Reading a minibinder's interface with a histidine kinase/HSP90-like ATPase domain

The starting design is a helical minibinder of 89 residues, set against a histidine kinase/HSP90-like ATPase domain-containing protein from a Planctomycetota bacterium.

Target: MSWKAAFRAPAQEQALPELRRRVQERLRGEGAPAAVVDNAGLLISELTHNAVAATAGGREVRVEAEGTARGVRLQVECDANRDLVGLVRALEASGVLPSPESERGRGLWLILNLSEDLQVQRGENGLVRVSLIVKGEQA

Starting design: MSEEEREDAKNKMYTLYKMFKLYYLEPIDEAIEEAEEEEEGEAEEVEELREEVLEAFTNFLRSLFMANFPRLSEEEFEELLREVEEEAQ

Modelled complex:
Amino acid sequence: MSWKAAFRAPAQEQALPELRRRVQERLRGEGAPAAVVDNAGLLISELTHNAVAATAGGREVRVEAEGTARGVRLQVECDANRDLVGLVRALEASGVLPSPESERGRGLWLILNLSEDLQVQRGENGLVRVSLIVKGEQA
Amino acid sequence: MSEEEREDAKNKMYTLYKMFKLYYLEPIDEAIEEAEEEEEGEAEEVEELREEVLEAFTNFLRSLFMANFPRLSEEEFEELLREVEEEAQ
């Protein structure tokens, strides 16, 4: 049962919860296991938050979800931030600049542990692309 | 630290470093280039920002990896980081 869906939202914090919900609803509708739906939600939250924090306004976040033989594939794309003020804010929001006790740092670790085949590359049109297979169980 | 554990740590570090480079360092480097084209003084400020950001990310990585790989020494961390930085060029 292969399927593919694309989702777009403004690169704004307030748009991210609906984007997450839409992707999760699609995964449920395709019969993905509850653990996969839950893990996908966590991954989308962390990846889209990082993407929005890195984006200098006016652009969009793009998510693709695909049912494959290996499970659910997710891909998140956004433009890289070129505004220095926005970049500093993004680093603070992502947890890169704060101490290791920050809850934000746990988000990056969750991405690593909830995914397989995690790849980061610059995609078509210069967008940063993060792609992965969603794990079905906690590591 | 076992060879398998070291490879796992390296792969995870490479992935995090690559995300950091693409999302943050490359835009900073572009800003430095643009500042050099317009005004010399501004490039120095952005280069200083780059150094601060890189140091902060390195400290974040160190704390994260030392906490999640208990057998990883600081020397091994620095070795892995150098390998990752070289491979991500």

The binder's first helix runs from the target's W109 and L112, past strand residues V120 and V128, to R122 and R82. Its second helix lies along the target's L84, L91, L97 and W109. All structures and binding changes here are computed, not measured. Swaps always name binder residues, and the partners they touch belong to the target. Each round is compared with the baseline, the best design so far.

What does F60I do, given that F60 rests against the target's G105 and L108? Predicted affinity is essentially unchanged, and the baseline stays. Isoleucine meets V96 instead, perhaps trading one nonpolar contact for another.

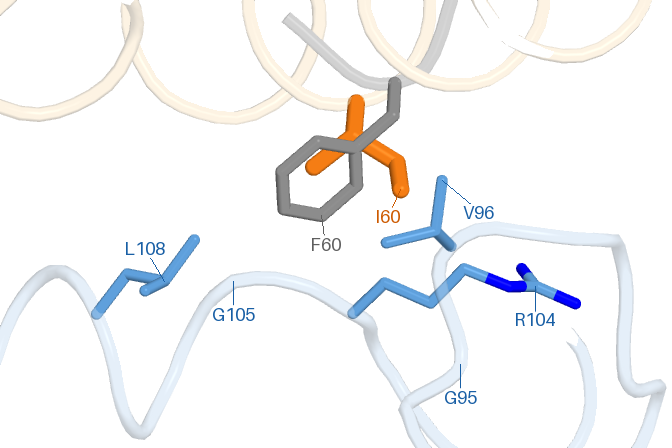
F60I is shown near the target's V96, G105 and L108, with the old side chain gray, the new one orange and target residues blue. Here and below, any dashes link polar atoms that lie close in one sampled model; only those that persist from model to model count as bonds in the text.

What about T15I, where the first helix's threonine touches L112 and L118? Predicted affinity rises sharply, and this becomes the baseline. Isoleucine keeps both partners, and probably suits these leucines because it replaces a polar hydroxyl with more hydrocarbon.

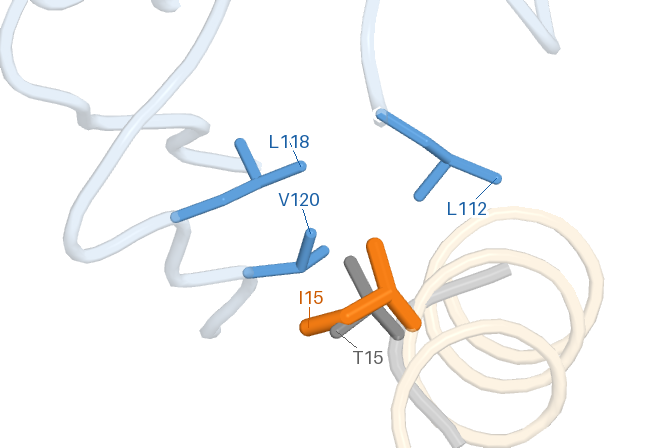
T15I is shown with the target's L112, L118 and V120.

How does L16M+A31V+S63W fare, when L16 touches L108 and L112, A31 touches L84, and S63 touches P100? The modelled interface deteriorates badly. M16 adds W109 and W63 keeps P100, but V31 only grazes R82 and L87, and the binder's N68 loses its hydrogen bond to W109. The larger side chains may fit poorly together.

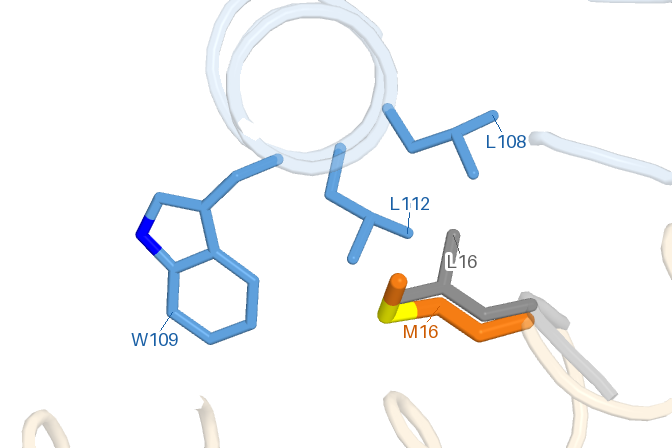
L16M is shown with the target's L108, W109 and L112.

Consider A56G+L64Q+L81I. A56 touches L97, L64 touches P100 and W109, and the binder's L81, in its third helix, has no lasting partner. What happens? Predicted affinity is higher, and all three swaps carry forward. Q64 lies against W109 and hydrogen-bonds to it, although the binder's N68 loses its own bond there. G56 and I81 make no lasting contact. The glutamine's bond is a plausible contributor, but its effect is not isolated.

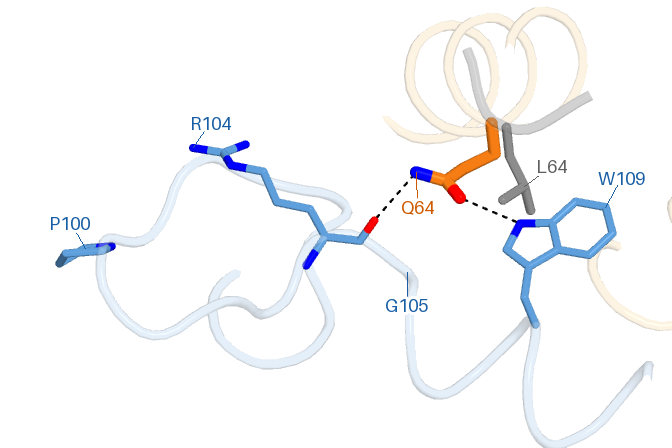
L64Q is shown with the target's P100, R104, G105 and W109.

Now take I15V+L22Y+I28R. I15 touches L112 and L118, and I28 touches L87. L22 covers V120, Q121 and V128, with a backbone hydrogen bond to R122. Which way does the prediction move? Predicted affinity falls steeply. Y22 stays on the strand without that bond, V15 loses L112, and R28 shifts to L84. Less hydrocarbon at 15 and a charge among leucines could both be costly.

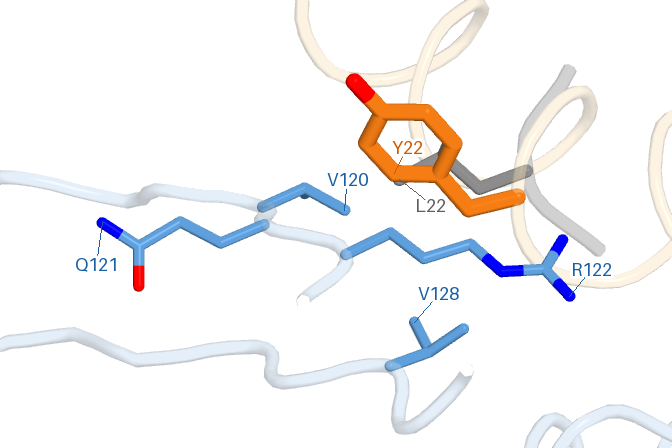
L22Y is shown with the target's V120, Q121, R122 and V128.

What follows from E30S+Q64R+F65W, when E30 forms a salt bridge with R82, Q64 bonds to W109, and F65 leans on W109? This is a much poorer predicted binder. R64 and W65 still touch W109, but R64 bonds to the backbone of R104 instead, and S30 has no partner. Losing the original polar pairings may explain the drop.

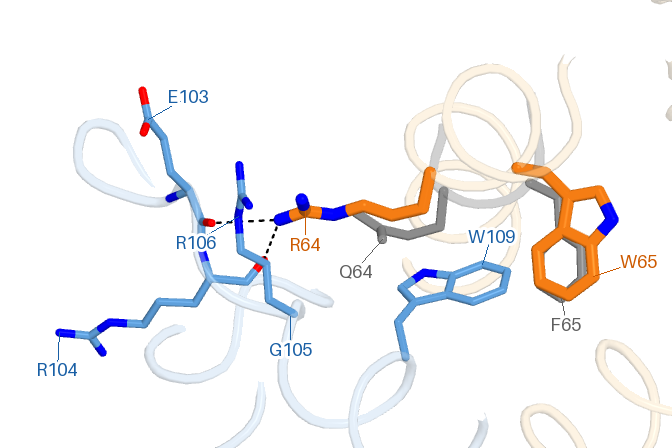
Q64R and F65W are shown with the target's R104, G105 and W109.

Y23A+E30D+F60H alters Y23's contact with A51, A54 and V128, E30's bridge to R82, and F60's contact with G105 and L108. What is the effect? Predicted affinity is far lower, and the binder cannot be placed reliably, so its contacts are unknown. Removing the tyrosine ring could leave a gap.

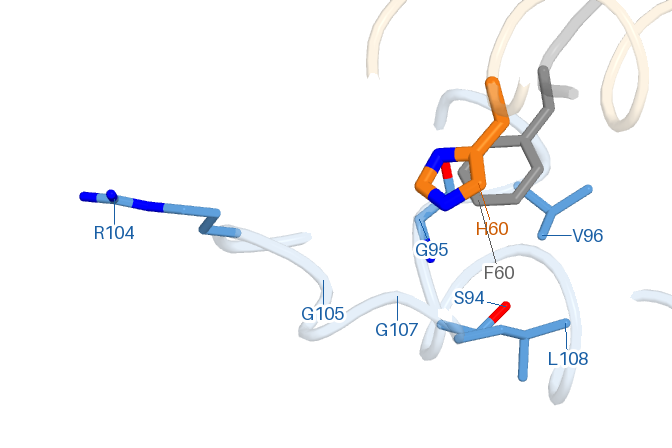
F60H is shown with the target's V96, G105 and L108.

How about F20M+L22I+L49I, where F20 has no lasting partner, L22 lies on the V120 strand, and L49 brushes L84 and V88? The combination is expected to hurt greatly. The binder shifts, with I22 on the strand but missing the backbone bond, I49 grazing V88, and M20 still unpartnered. Altered branching might disturb how the helices sit.

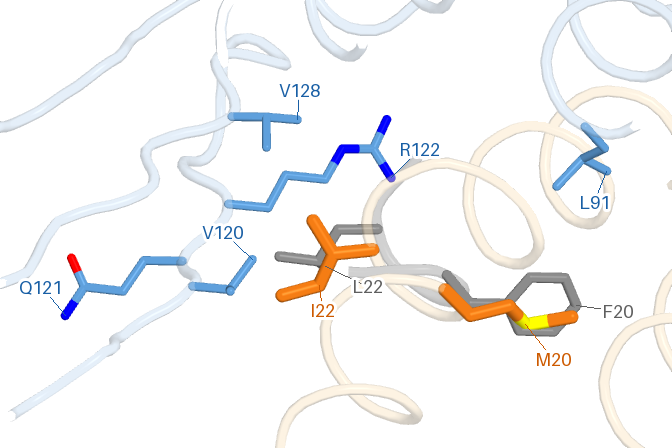
L22I and F20M are shown with the target's L91, V120, R122 and V128.

In M19F+Y23F+V46I, the old residues touch V120, the A51/A54/V128 patch and L84, respectively. What results? Predicted affinity falls. F19 additionally reaches L47, L108 and I111, F23 exchanges the alanines for C78, and I46 keeps L84. The binder's K18 loses V120 and L22 loses its backbone bond, so the new packing may come at its neighbors' expense.

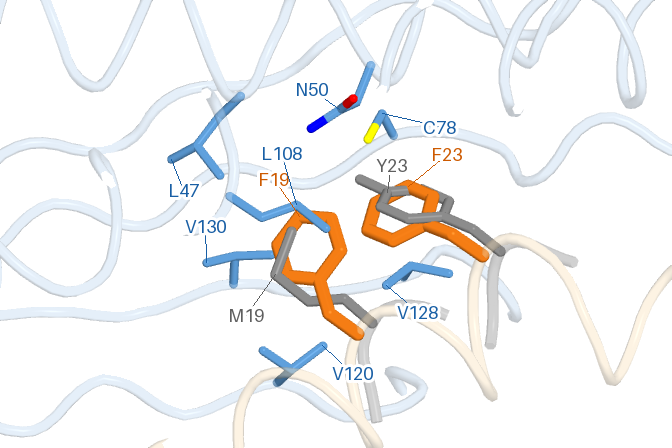
Y23F and M19F are shown with the target's L47, C78, L108, V120 and V128.

And M19Q+L22N+Y23F, which changes three residues covering V120, V128 and their surroundings? The modelled interface deteriorates severely, leaving no trustworthy placement. Y23F was compatible with a defined placement in the previous round, so suspicion falls on the polar amides introduced over the valines.

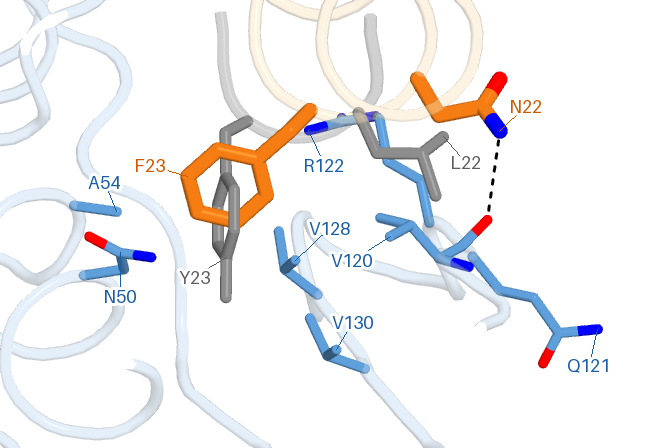
Y23F and L22N are shown with the target's A54, V120, R122 and V128.

Where does L22F+E26L+A31S lead, with L22 on the strand, E26 in a salt bridge with R122, and A31 against L84? Predicted affinity is lower. F22 and S31 hold the same surfaces, while L26 touches R122 without a charge to pair with it. The binder's E30 takes up that bridge, apparently without making up for the combined changes.

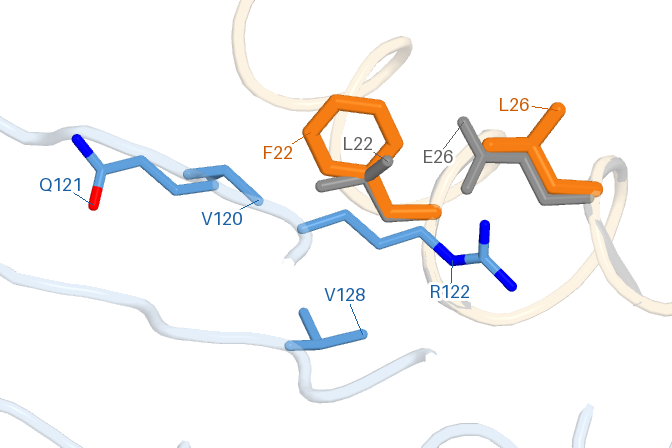
L22F and E26L are shown with the target's V120, Q121, R122 and V128.

What does K18A do alone, given that the lysine lies against V120? Predicted affinity drops a long way. Alanine hardly reaches V120, and other first-helix contacts vanish, including K12 with the target's W109 and L22's backbone bond. Lysine's long hydrocarbon stem probably helps seat the helix.

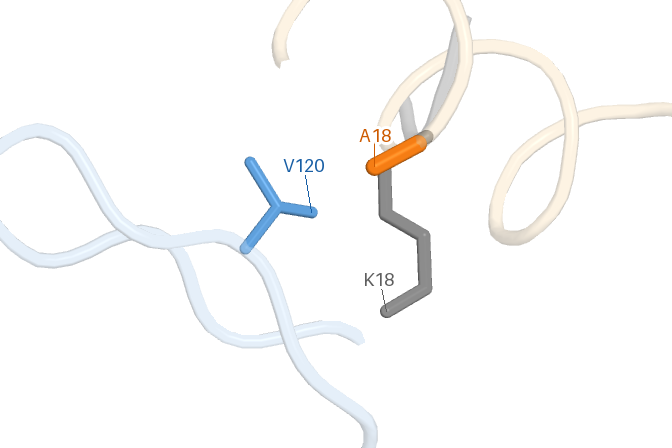
K18A is shown with the target's V120.

What about K12R+K18A+Y23N, where K12 touches W109 and L112, K18 touches V120, and Y23 sits on its alanine and valine patch? It is a far poorer predicted binder, with no dependable pose. K18A was already costly alone, so the other swaps cannot be judged separately.

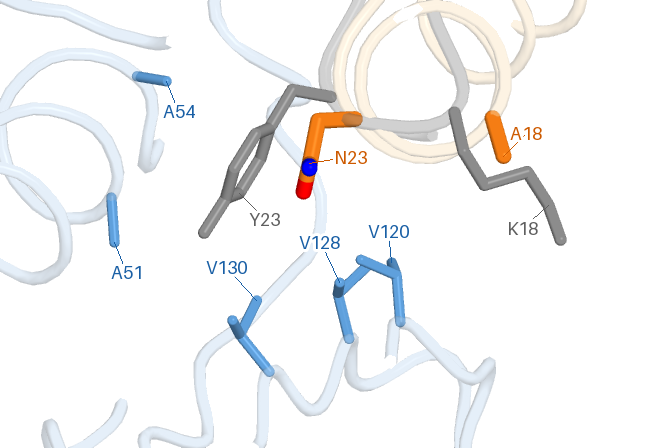
Y23N and K18A are shown with the target's A51, A54, V120 and V128.

Y23N+E26D+Q64L changes the ring against V128, the bridge to R122 and the hydrogen bond to W109. How does it fare? Predicted affinity is much lower, and the binder's position is uncertain. Losing both the ring and the glutamine's bond may weaken widely separated parts of the interface.

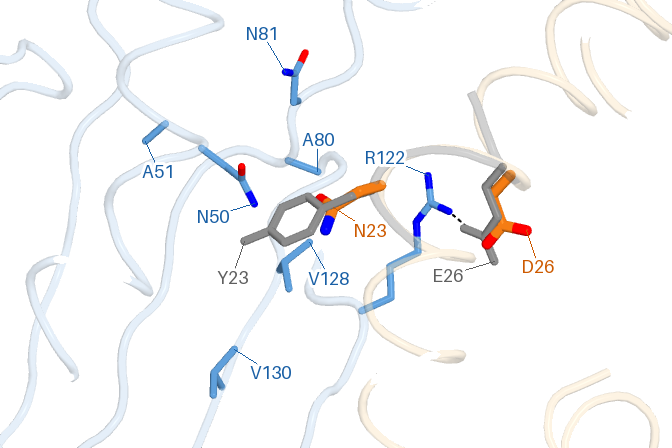
Y23N and E26D are shown with the target's A51, R122 and V128.

What comes of Y23D+Y24M+G56D, when Y23 meets A51, A54 and V128, Y24 meets A54, L87 and L91, and G56 has no partner? These swaps are expected to hurt severely, and no reliable arrangement emerges. Placing carboxylates near nonpolar surfaces while removing both rings is a likely cause.

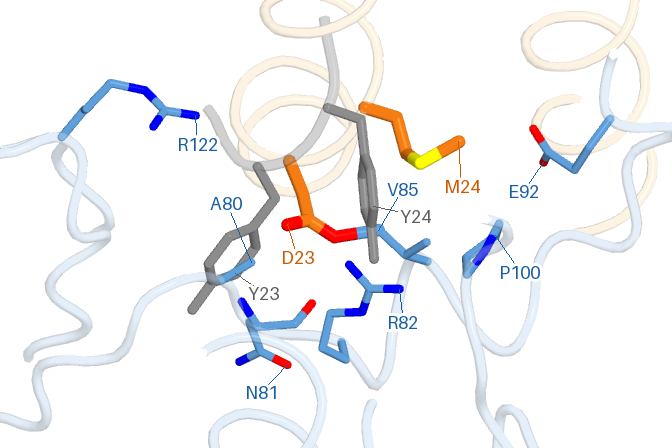
Y24M and Y23D are shown with the target's A80, N81, R82 and R122.

Take E26D+I28L+L80I. E26 pairs with R122, I28 touches L87, and the binder's L80 has no lasting target contact. What is the outcome? The modelled interface improves, making this the baseline. D26 keeps the salt bridge, L28 keeps L87, and I80 remains unpartnered. The binder's P27 gains L87, though A31 loses L84 and L22 loses its backbone bond. A closer fit around L87 may help, but no swap can be credited alone.

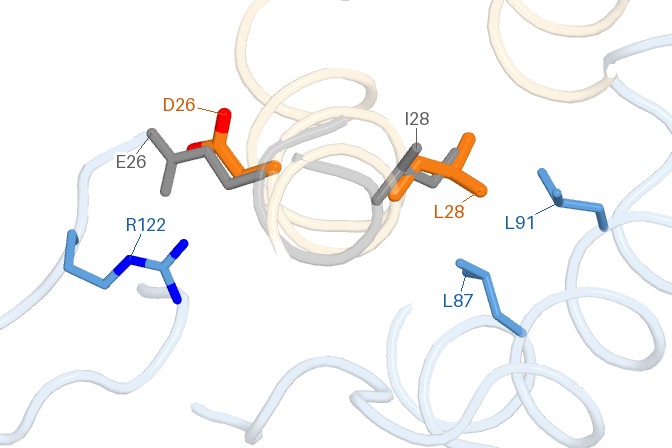
I28L and E26D are shown with the target's L87, L91 and R122.

How does L22A+Y23Q+V53A turn out, with L22 spanning V120 to R122 and V128, Y23 on its usual patch, and V53 against L91 and L97? Predicted affinity plunges, and the pose is unresolved. All three swaps remove nonpolar bulk that probably fills the interface.

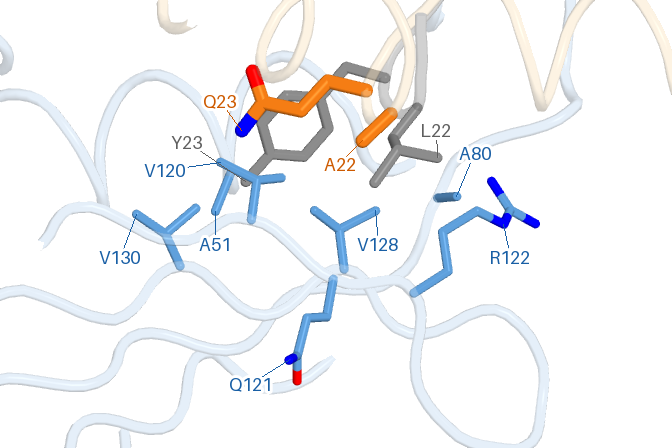
L22A and Y23Q are shown with the target's A51, V120, R122 and V128.

What happens with I15F+G56K+F65M, where I15 touches L112 and L118, G56 skims V96, and F65 rests on W109? Predicted affinity is far lower. F15 additionally reaches I111, V120 and V130, K56 grazes L97, and M65 keeps W109, while the binder's Q64 stops packing there. The extra bulk may unsettle the fit, though the contacts give no clear explanation.

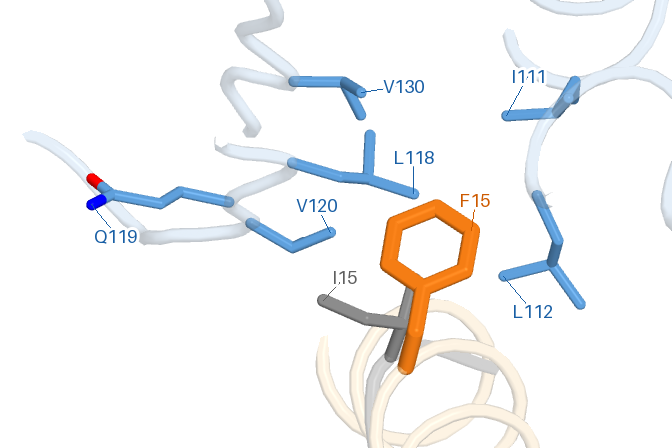
I15F is shown with the target's I111, L112, L118, V120 and V130.

What does L22H+Y23W+V46Y do to residues that cover the V120 strand, the A51/A54/V128 patch and L84, respectively? The modelled interface deteriorates drastically, without a credible placement. The bulkier rings may crowd surfaces that fitted the original residues.

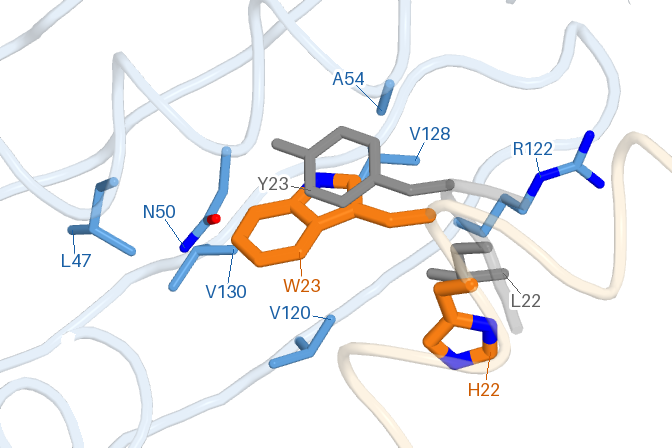
Y23W and L22H are shown with the target's A54, V120, R122 and V128.

The best design overall carries T15I, A56G+L64Q+L81I and E26D+I28L+L80I. It is a far better predicted binder than the start, with a confidently modelled interface.

Final design: MSEEEREDAKNKMYILYKMFKLYYLDPLDEAIEEAEEEEEGEAEEVEELREEVLEGFTNFLRSQFMANFPRLSEEEFEEIIREVEEEAQ

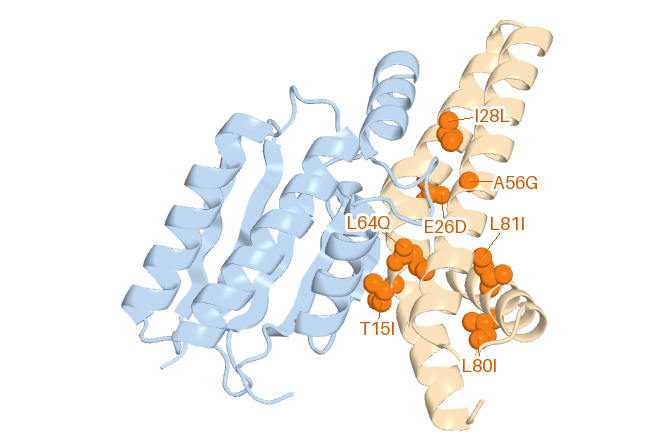
The final complex is shown with the target pale blue, the binder pale orange and the side chains that differ from the start as orange spheres.

The predictions favor a closely fitted, largely nonpolar first helix. Single swaps give the firmest evidence: isoleucine over threonine at binder position 15, against the target's L112 and L118, and lysine over alanine at 18, along V120. They also favor keeping M19, L22, Y23 and Y24 over the target's strand and neighboring helices. Every replacement at 22 or 23 came in a poorer predicted binder, though always alongside other swaps.

The favored designs also have an acidic residue at binder position 26 for R122, a nonpolar branched residue at 28 for L87, and valine at 53 for L91. Around the target's W109, they place a hydrogen-bonding glutamine at 64 and phenylalanines at 65 and 69. Position 60 accepts either phenylalanine or isoleucine. The predictions argue against shortening K18, putting polar or charged groups on the nonpolar patches, and adding large rings merely to reach more of the target.